# Designing a minibinder for a DUF2267 domain-containing protein

The target is a DUF2267 domain-containing protein from Myxococcaceae.

Target sequence: MAQAHENETEKQERHERRHDAHVRATYAAFIRHLCELSALPPALAECAAVSVLGALERRLMPDGARNLESQLPRLLVAFLPPAEERPPRPRRFGREALVESVAEDLQMPVDRAELVVRSVLRAFQDQISEGEADKVASNLPADLQALWRLTQ

Starting binder sequence: SEAREIFRLGFRAFAAYAFGPDSGDGLTPDAFRALVEEFKKLSPSDSDPEFAEHAMRILRRFLKIIEN

Predicted complex (target, then binder):
Amino acid sequence: MAQAHENETEKQERHERRHDAHVRATYAAFIRHLCELSALPPALAECAAVSVLGALERRLMPDGARNLESQLPRLLVAFLPPAEERPPRPRRFGREALVESVAEDLQMPVDRAELVVRSVLRAFQDQISEGEADKVASNLPADLQALWRLTQ
Amino acid sequence: SEAREIFRLGFRAFAAYAFGPDSGDGLTPDAFRALVEEFKKLSPSDSDPEFAEHAMRILRRFLKIIEN
Repeated sequence: MAQAHENETEKQERHERRHDAHVRATYAAFIRHLCELSALPPALAECAAVSVLGALERRLMPDGARNLESQLPRLLVAFLPPAEERPPRPRRFGREALVESVAEDLQMPVDRAELVVRSVLRAFQDQISEGEADKVASNLPADLQALWRLTQ
Repeated sequence: SEAREIFRLGFRAFAAYAFGPDSGDGLTPDAFRALVEEFKKLSPSDSDPEFAEHAMRILRRFLKIIEN
């Protein structure tokens, strides 16, 4: 009993360490890729990713948000509120409001913020499967779908 | 949560410092350090320990940039 319990505990701790290292590496790689796409310094790229993901989560139906989140780095998803703290219905807003929200968060003009949003959406799409990208797009109003597709 | 709100304020303050039209104006290392300490007090109350740990890492990185 004690031998089996200790072996299982040691196995669990080793698994958790490898998982944590993988999770950190995945997040770091995503931010580096975003820096390449956006030309932002790393600190601002992190802010941009958090801001855009938050805005997108607020617009998506719960199923769409869950699908997107399952494909993104866990440490990025950690910035989103837990599911029980989220409103039951998505906020209804379009492209202009999304870009303005990001511009406010990043303290930059809306023209520059739009370019940043495009880079972040491109980075999200590079992380997720084509099928999940289609699901995310299907949960967006037409002007946001257009923005999502223009990142290609 | 209150911790997430403080993080967002720190995030906006840093962005304004680093990239705003009046960069560096009105934000001191002492003011940002106080914000980080407030986050540290509040973050154990958040239900997600991954958020708390990762957000603190980011805020400390911001503080280091402001101090240099």

All structures and binding effects described here are computed predictions rather than experimental results.

## 1. Phe62→Leu

Phe62, on the binder's third helix, rests against target Ala43 and Cys47. With leucine there, the mutant is predicted to bind worse than the starting design, and the edit is dropped. Leu62 reaches only Ala43, and binder Phe11 loses touch with target Leu106. Leucine is probably too small to cover the surface that the ring covers.

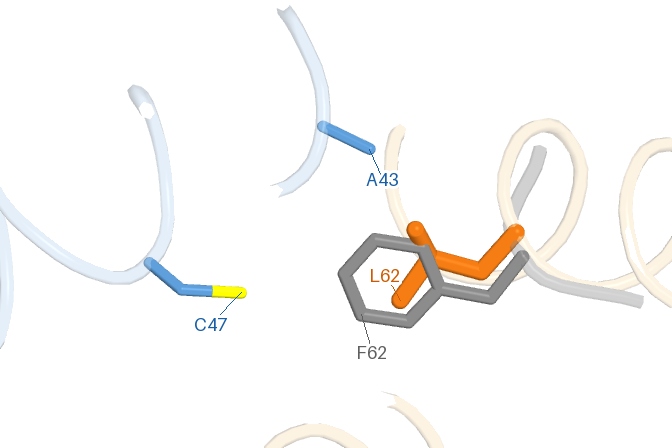
Phe62→Leu beside target Ala43 and Cys47, with the old side chain in gray, the new one in orange and target residues in blue. The close-ups each come from a single predicted structure, whose polar contacts are dashed; a bond that most other predictions lack is treated as absent in the text.

## 2. Asp48→Lys + Ile58→Leu

Asp48, in a binder loop, grazes target Ala78, while Ile58 on helix 3 lies against target Glu46 and Phe79. Predicted binding is about the same, so the starting design stays. Lys48 meets target Pro82, and Leu58 keeps both of isoleucine's partners. Binder Phe11 and Phe14 also pick up target Val50 and Cys47, respectively, but the added contacts bring no clear benefit.

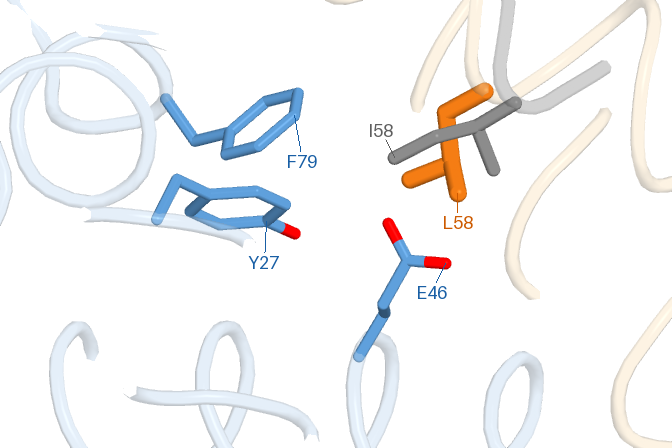
Ile58→Leu with target Tyr27, Glu46 and Phe79.

## 3. Phe7→Leu

Phe7, on binder helix 1, contacts target Phe79. The edit is expected to help, and this mutant becomes the best design so far. Leu7 still touches Phe79. Binder Phe11 trades target Leu106 for Val50 and Phe79, and binder Glu50 gains target Leu75. A smaller hydrophobic side chain may leave room for Phe11, one helical turn away, to settle against the target.

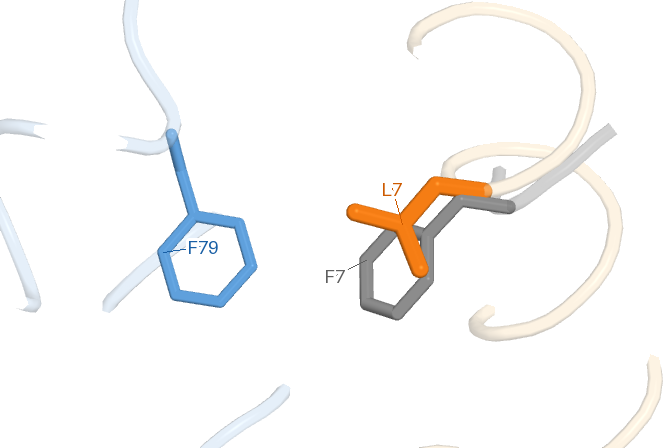
Phe7→Leu next to target Phe79.

## 4. Ala15→Ser

Ala15, further along binder helix 1, touches Leu106 in the target. Serine is expected to make little difference, and the edit is not kept. Ser15 holds the same contact, and a salt bridge appears between binder Arg8 and target Asp105. The site seems to accept either small side chain, with or without a hydroxyl.

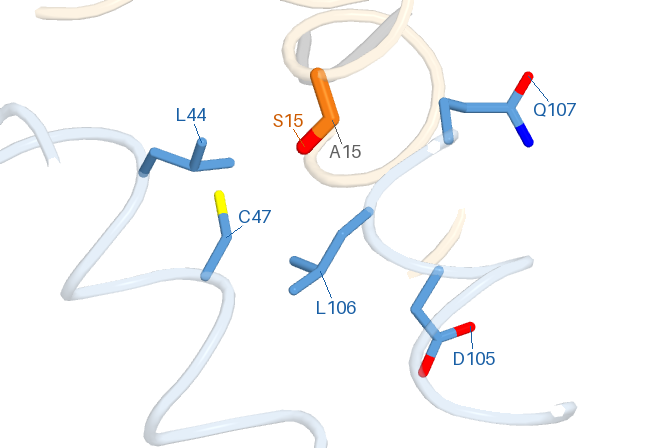
Ala15→Ser among target Leu44, Cys47, Asp105, Leu106 and Gln107.

## 5. Phe51→His

On binder helix 3, Phe51 sits against target Ala78 and Phe79. This mutant is predicted to bind far worse than the best design so far and is discarded. It cannot be placed reliably on the target, so its contacts are unknown. Histidine retains a ring, but a smaller, polar one that probably suits this nonpolar patch poorly.

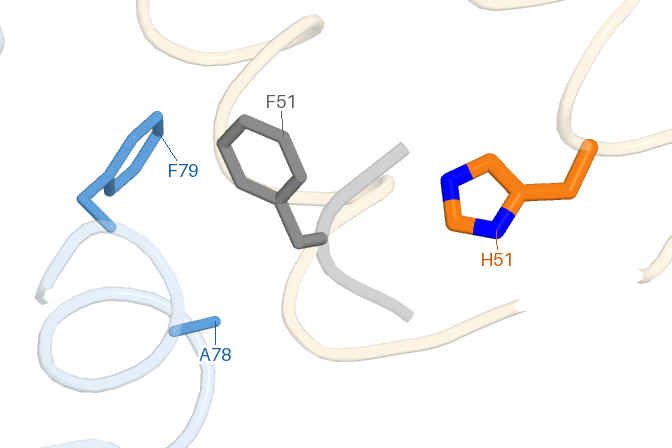
Phe51→His, overlaid on the earlier design's pose, with target Ala78 and Phe79.

## 6. Ile58→Asn

Binder Ile58 contacts target Glu46 and Phe79. Asparagine is expected to hurt badly, so isoleucine stays. The prediction gives no dependable arrangement of the two proteins. A likely cause is that a polar amide, which is costly to shield from water, replaces hydrocarbon beside the Phe79 ring. Asparagine is also a poor helix former.

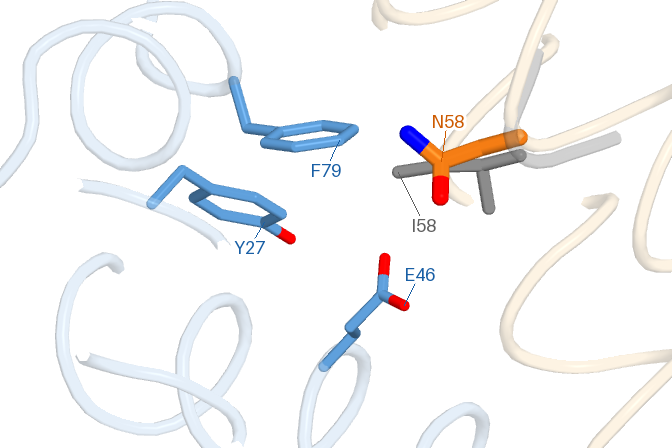
Ile58→Asn near target Tyr27, Glu46 and Phe79.

## 7. Phe51→Val

The ring of binder Phe51 spans target Ala78 and Phe79. The valine mutant is predicted to bind much worse and is set aside. Val51 keeps Ala78 but no longer reaches Phe79. Its binder neighbor Glu50 leaves target Arg74 and Leu75 and ends up near the like-charged target Asp20. Together with the histidine result, this suggests that position 51 needs both size and nonpolar character.

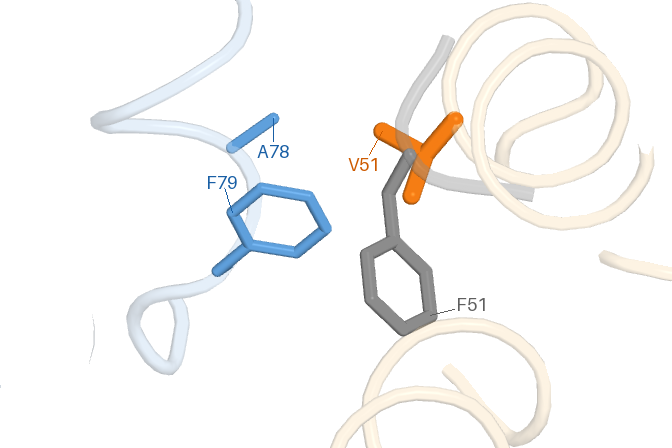
Phe51→Val with target Ala78 and Phe79.

## 8. Phe11→Tyr

In the best design so far, Phe11 on helix 1 nestles against target Cys47, Val50 and Phe79. Adding a hydroxyl is expected to hurt greatly, and Phe11 is retained. Tyr11 keeps Cys47 and Val50 but loses Phe79, and the binder shifts. Binder Arg4 loses its hydrogen bond to the target Leu80 backbone, binder Arg12 its salt bridge to target Asp105, and binder Glu50 its contact with target Arg74. The hydroxyl probably does not fit this hydrophobic site, and the resulting movement could explain the distant losses.

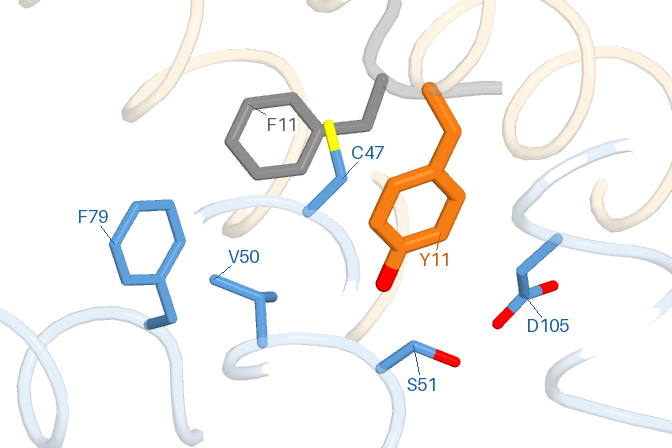
Phe11→Tyr among target Cys47, Val50, Ser51, Phe79 and Asp105.

## 9. Arg4→Asn + Phe19→Tyr

At one end of binder helix 1, Arg4 hydrogen-bonds to the backbone of target Ala78, Phe79 and Leu80. At the other, Phe19 touches target Leu44. The double mutant is predicted to bind far worse, and neither edit is kept. No trustworthy complex emerges. Asparagine may be too short to replace arginine's hydrogen bonds, or the tyrosine hydroxyl may sit poorly by Leu44, but the two effects cannot be separated.

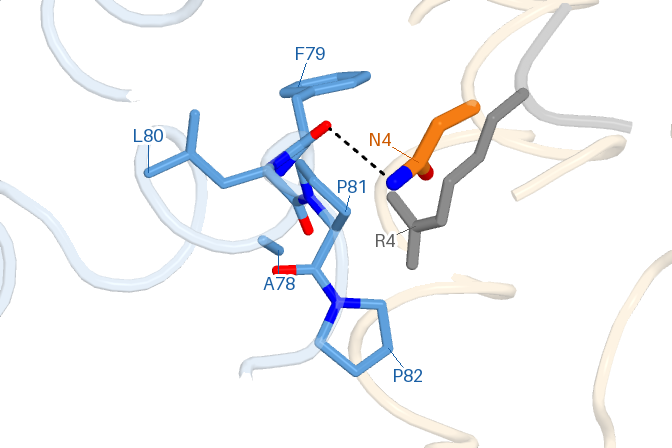
Arg4→Asn alongside target Ala78, Phe79, Leu80, Pro81 and Pro82.

## 10. Leu7→Ile

Binder Leu7, introduced in mutant 3, leans on target Phe79. With isoleucine the binder is predicted to bind better, making this the best design so far. Ile7 keeps the Phe79 contact, and binder Ser1 gains a backbone hydrogen bond to target Glu85. The different branching may seat the start of helix 1 more favorably, though the contacts at position 7 do not themselves explain the gain.

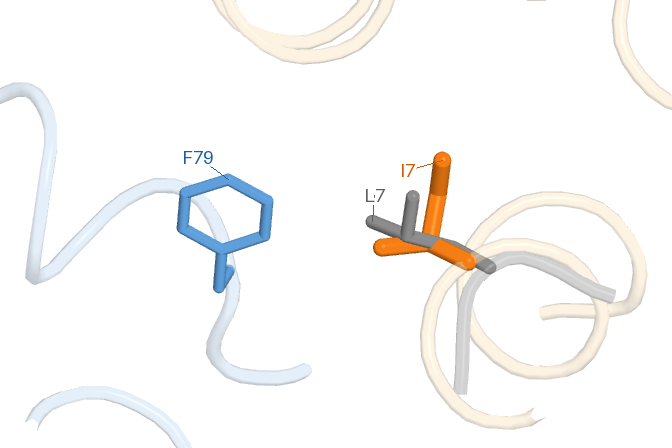
Leu7→Ile beside target Phe79.

## 11. Ala15→Ser + Arg57→Glu

Binder Ala15 touches target Leu106, and Arg57 on binder helix 3 lies close to another positive charge, target Arg24. Together the edits are expected to help, and both enter the best design so far. Ser15 keeps Leu106, while Glu57 forms a salt bridge with Arg24. Binder Arg4 and Ala55 gain contacts with target Pro81 and Phe79, respectively, and binder His54 hydrogen-bonds to the target Leu75 backbone. Turning repulsion into attraction is a plausible explanation, since Ser15 alone changes little in mutant 4, but Glu57 is not tested by itself.

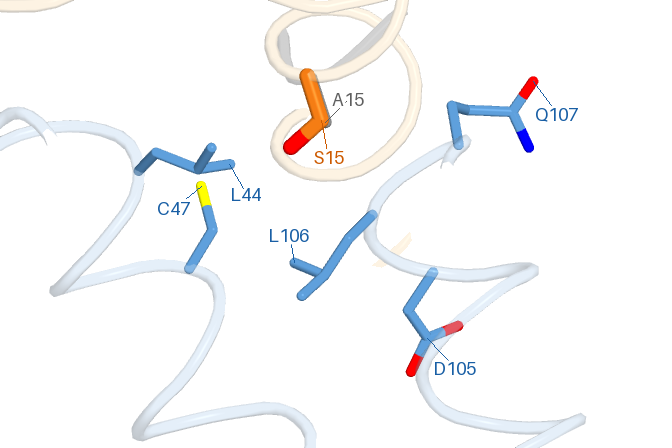
Ala15→Ser with target Leu44, Cys47, Asp105, Leu106 and Gln107.

## 12. Ile58→Leu + Ile65→Glu

On binder helix 3, Ile58 meets target Glu46 and Phe79, while Ile65 only brushes target Ala43. This mutant is predicted to bind much worse, so both edits are dropped. Leu58 and Glu65 keep the same partners, but binder His54 loses its hydrogen bond to target Leu75, and binder Ala55 comes away from target Phe79. Helix 3 may sit less snugly, although this pair alone cannot show which edit is responsible.

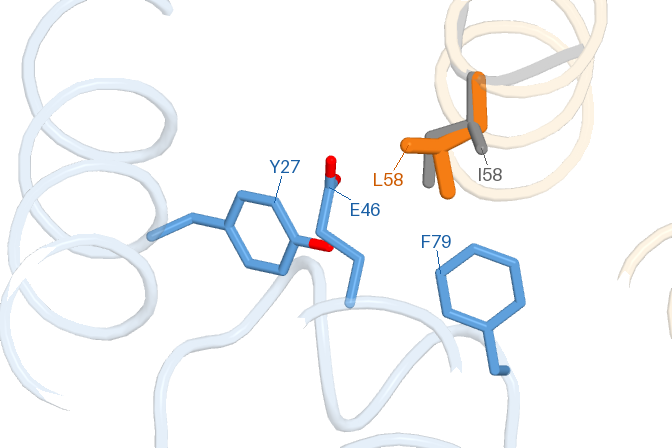
Ile58→Leu beside target Tyr27, Glu46 and Phe79.

## 13. Phe51→Leu + Phe62→Leu

Binder Phe51 covers target Ala78 and Phe79, and binder Phe62 covers target Ala43 and Cys47. Replacing both rings is expected to hurt severely, and both are retained. The mutant's placement is too uncertain to read contacts from. Leu62 is already unfavorable in mutant 1, and shrinking position 51 probably adds to the loss of hydrophobic packing.

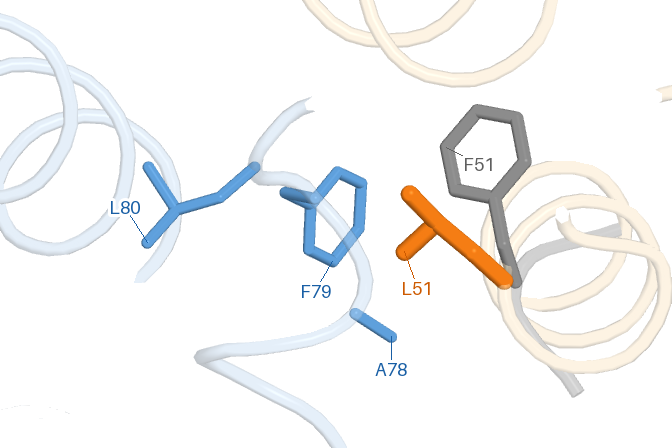
Phe51→Leu, superimposed on the earlier design's pose, with target Ala78, Phe79 and Leu80.

## 14. Ile65→Glu

Binder Ile65 makes only glancing contact with target Ala43. The mutant is predicted to bind far worse and is not kept. It has no reliable modelled position on the target. This edit could therefore account for the result of mutant 12, yet so slight a contact does not explain so large an effect. Isoleucine may support the binder's own fold, or a negative charge may be unwelcome here.

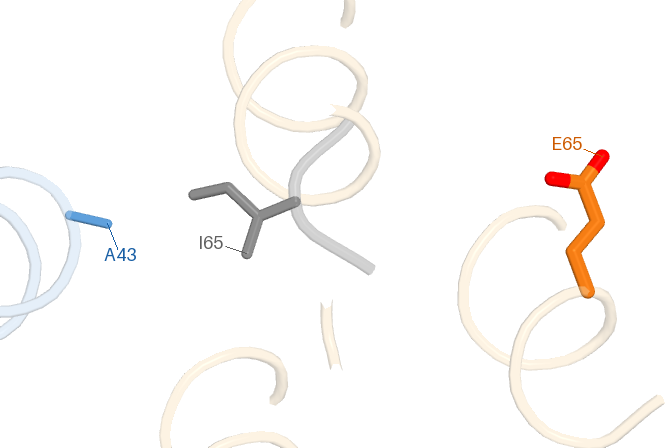
Ile65→Glu, placed on the earlier design's pose, near target Ala43.

## 15. His54→Ala

His54, on binder helix 3, touches target Tyr27, Leu75 and Phe79 and hydrogen-bonds to the Leu75 backbone. Trimming it to alanine is expected to hurt, so histidine stays. Ala54 still contacts Leu75 and Phe79 but loses Tyr27 and the hydrogen bond. Binder Glu50 also stops packing against target Arg74 and Leu75. Histidine seems useful because one ring supplies both bulk and a hydrogen-bond donor.

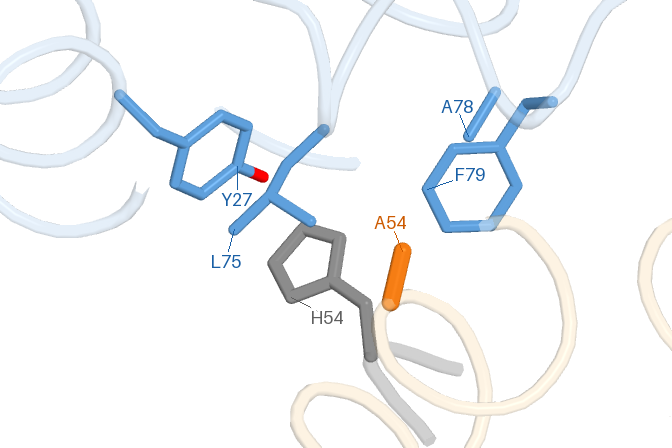
His54→Ala among target Tyr27, Leu75, Ala78 and Phe79.

## 16. Phe19→Leu + Ile58→Leu

Binder Phe19 rests on target Leu44, and binder Ile58 on target Glu46 and Phe79. The mutant is predicted to bind about as well as the best design so far, which stays in place. Leu19 switches to target Met108, and Leu58 keeps both partners. These two positions appear to tolerate a different hydrophobic side chain, at least in combination.

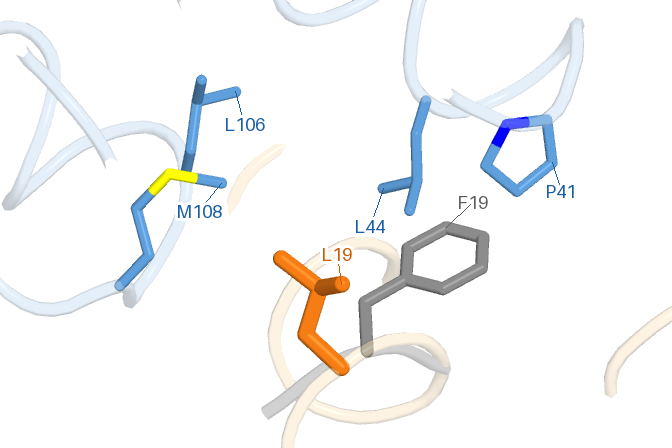
Phe19→Leu with target Pro41, Leu44, Leu106 and Met108.

## The final design

The overall best is mutant 11, which differs from the start by Phe7→Ile + Ala15→Ser + Arg57→Glu. It is predicted to bind far better than the starting design, and its interface is modelled with confidence.

Final binder sequence: SEAREIIRLGFRAFSAYAFGPDSGDGLTPDAFRALVEEFKKLSPSDSDPEFAEHAMEILRRFLKIIEN

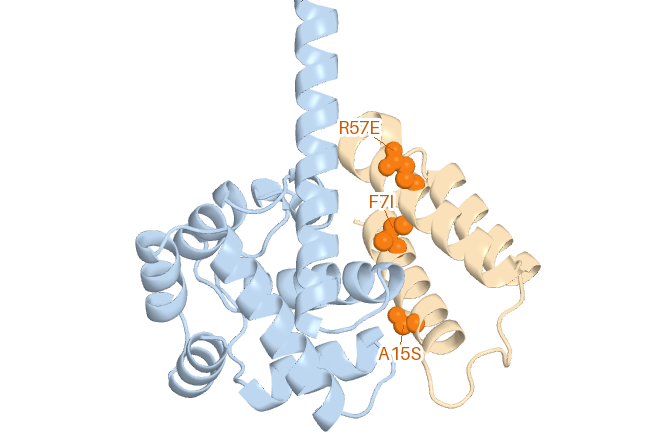
The whole final complex, with the target in pale blue, the binder in pale orange and the side chains that differ from the start as orange spheres.

## What this target wants from a binder

The predictions favor a hydrophobic cluster from binder helices 1 and 3 around target Phe79, extending toward target Ala43, Cys47 and Val50. Phenylalanine is preferred over the replacements tried at binder positions 11, 51 and 62. Position 7 does better with a smaller side chain, isoleucine most of all. Positions 19 and 58 appear to accept leucine, and position 15 takes alanine or serine.

Around this cluster, the favored design has binder Arg4 and His54 hydrogen-bonding to the target backbone, and its charges complement the target's. Binder Glu53 and Glu57 pair with target Arg24, and binder Glu50 with target Arg74. Binder Arg8, Arg12 and Arg61 pair with target Asp105, Glu104 and Glu46, respectively.

The predictions argue against added polarity at binder positions 11, 51 and 58, smaller side chains at 51, 54 and 62, and probably a positive charge facing target Arg24. They also disfavor glutamate in place of binder Ile65, even though that residue hardly contacts the target.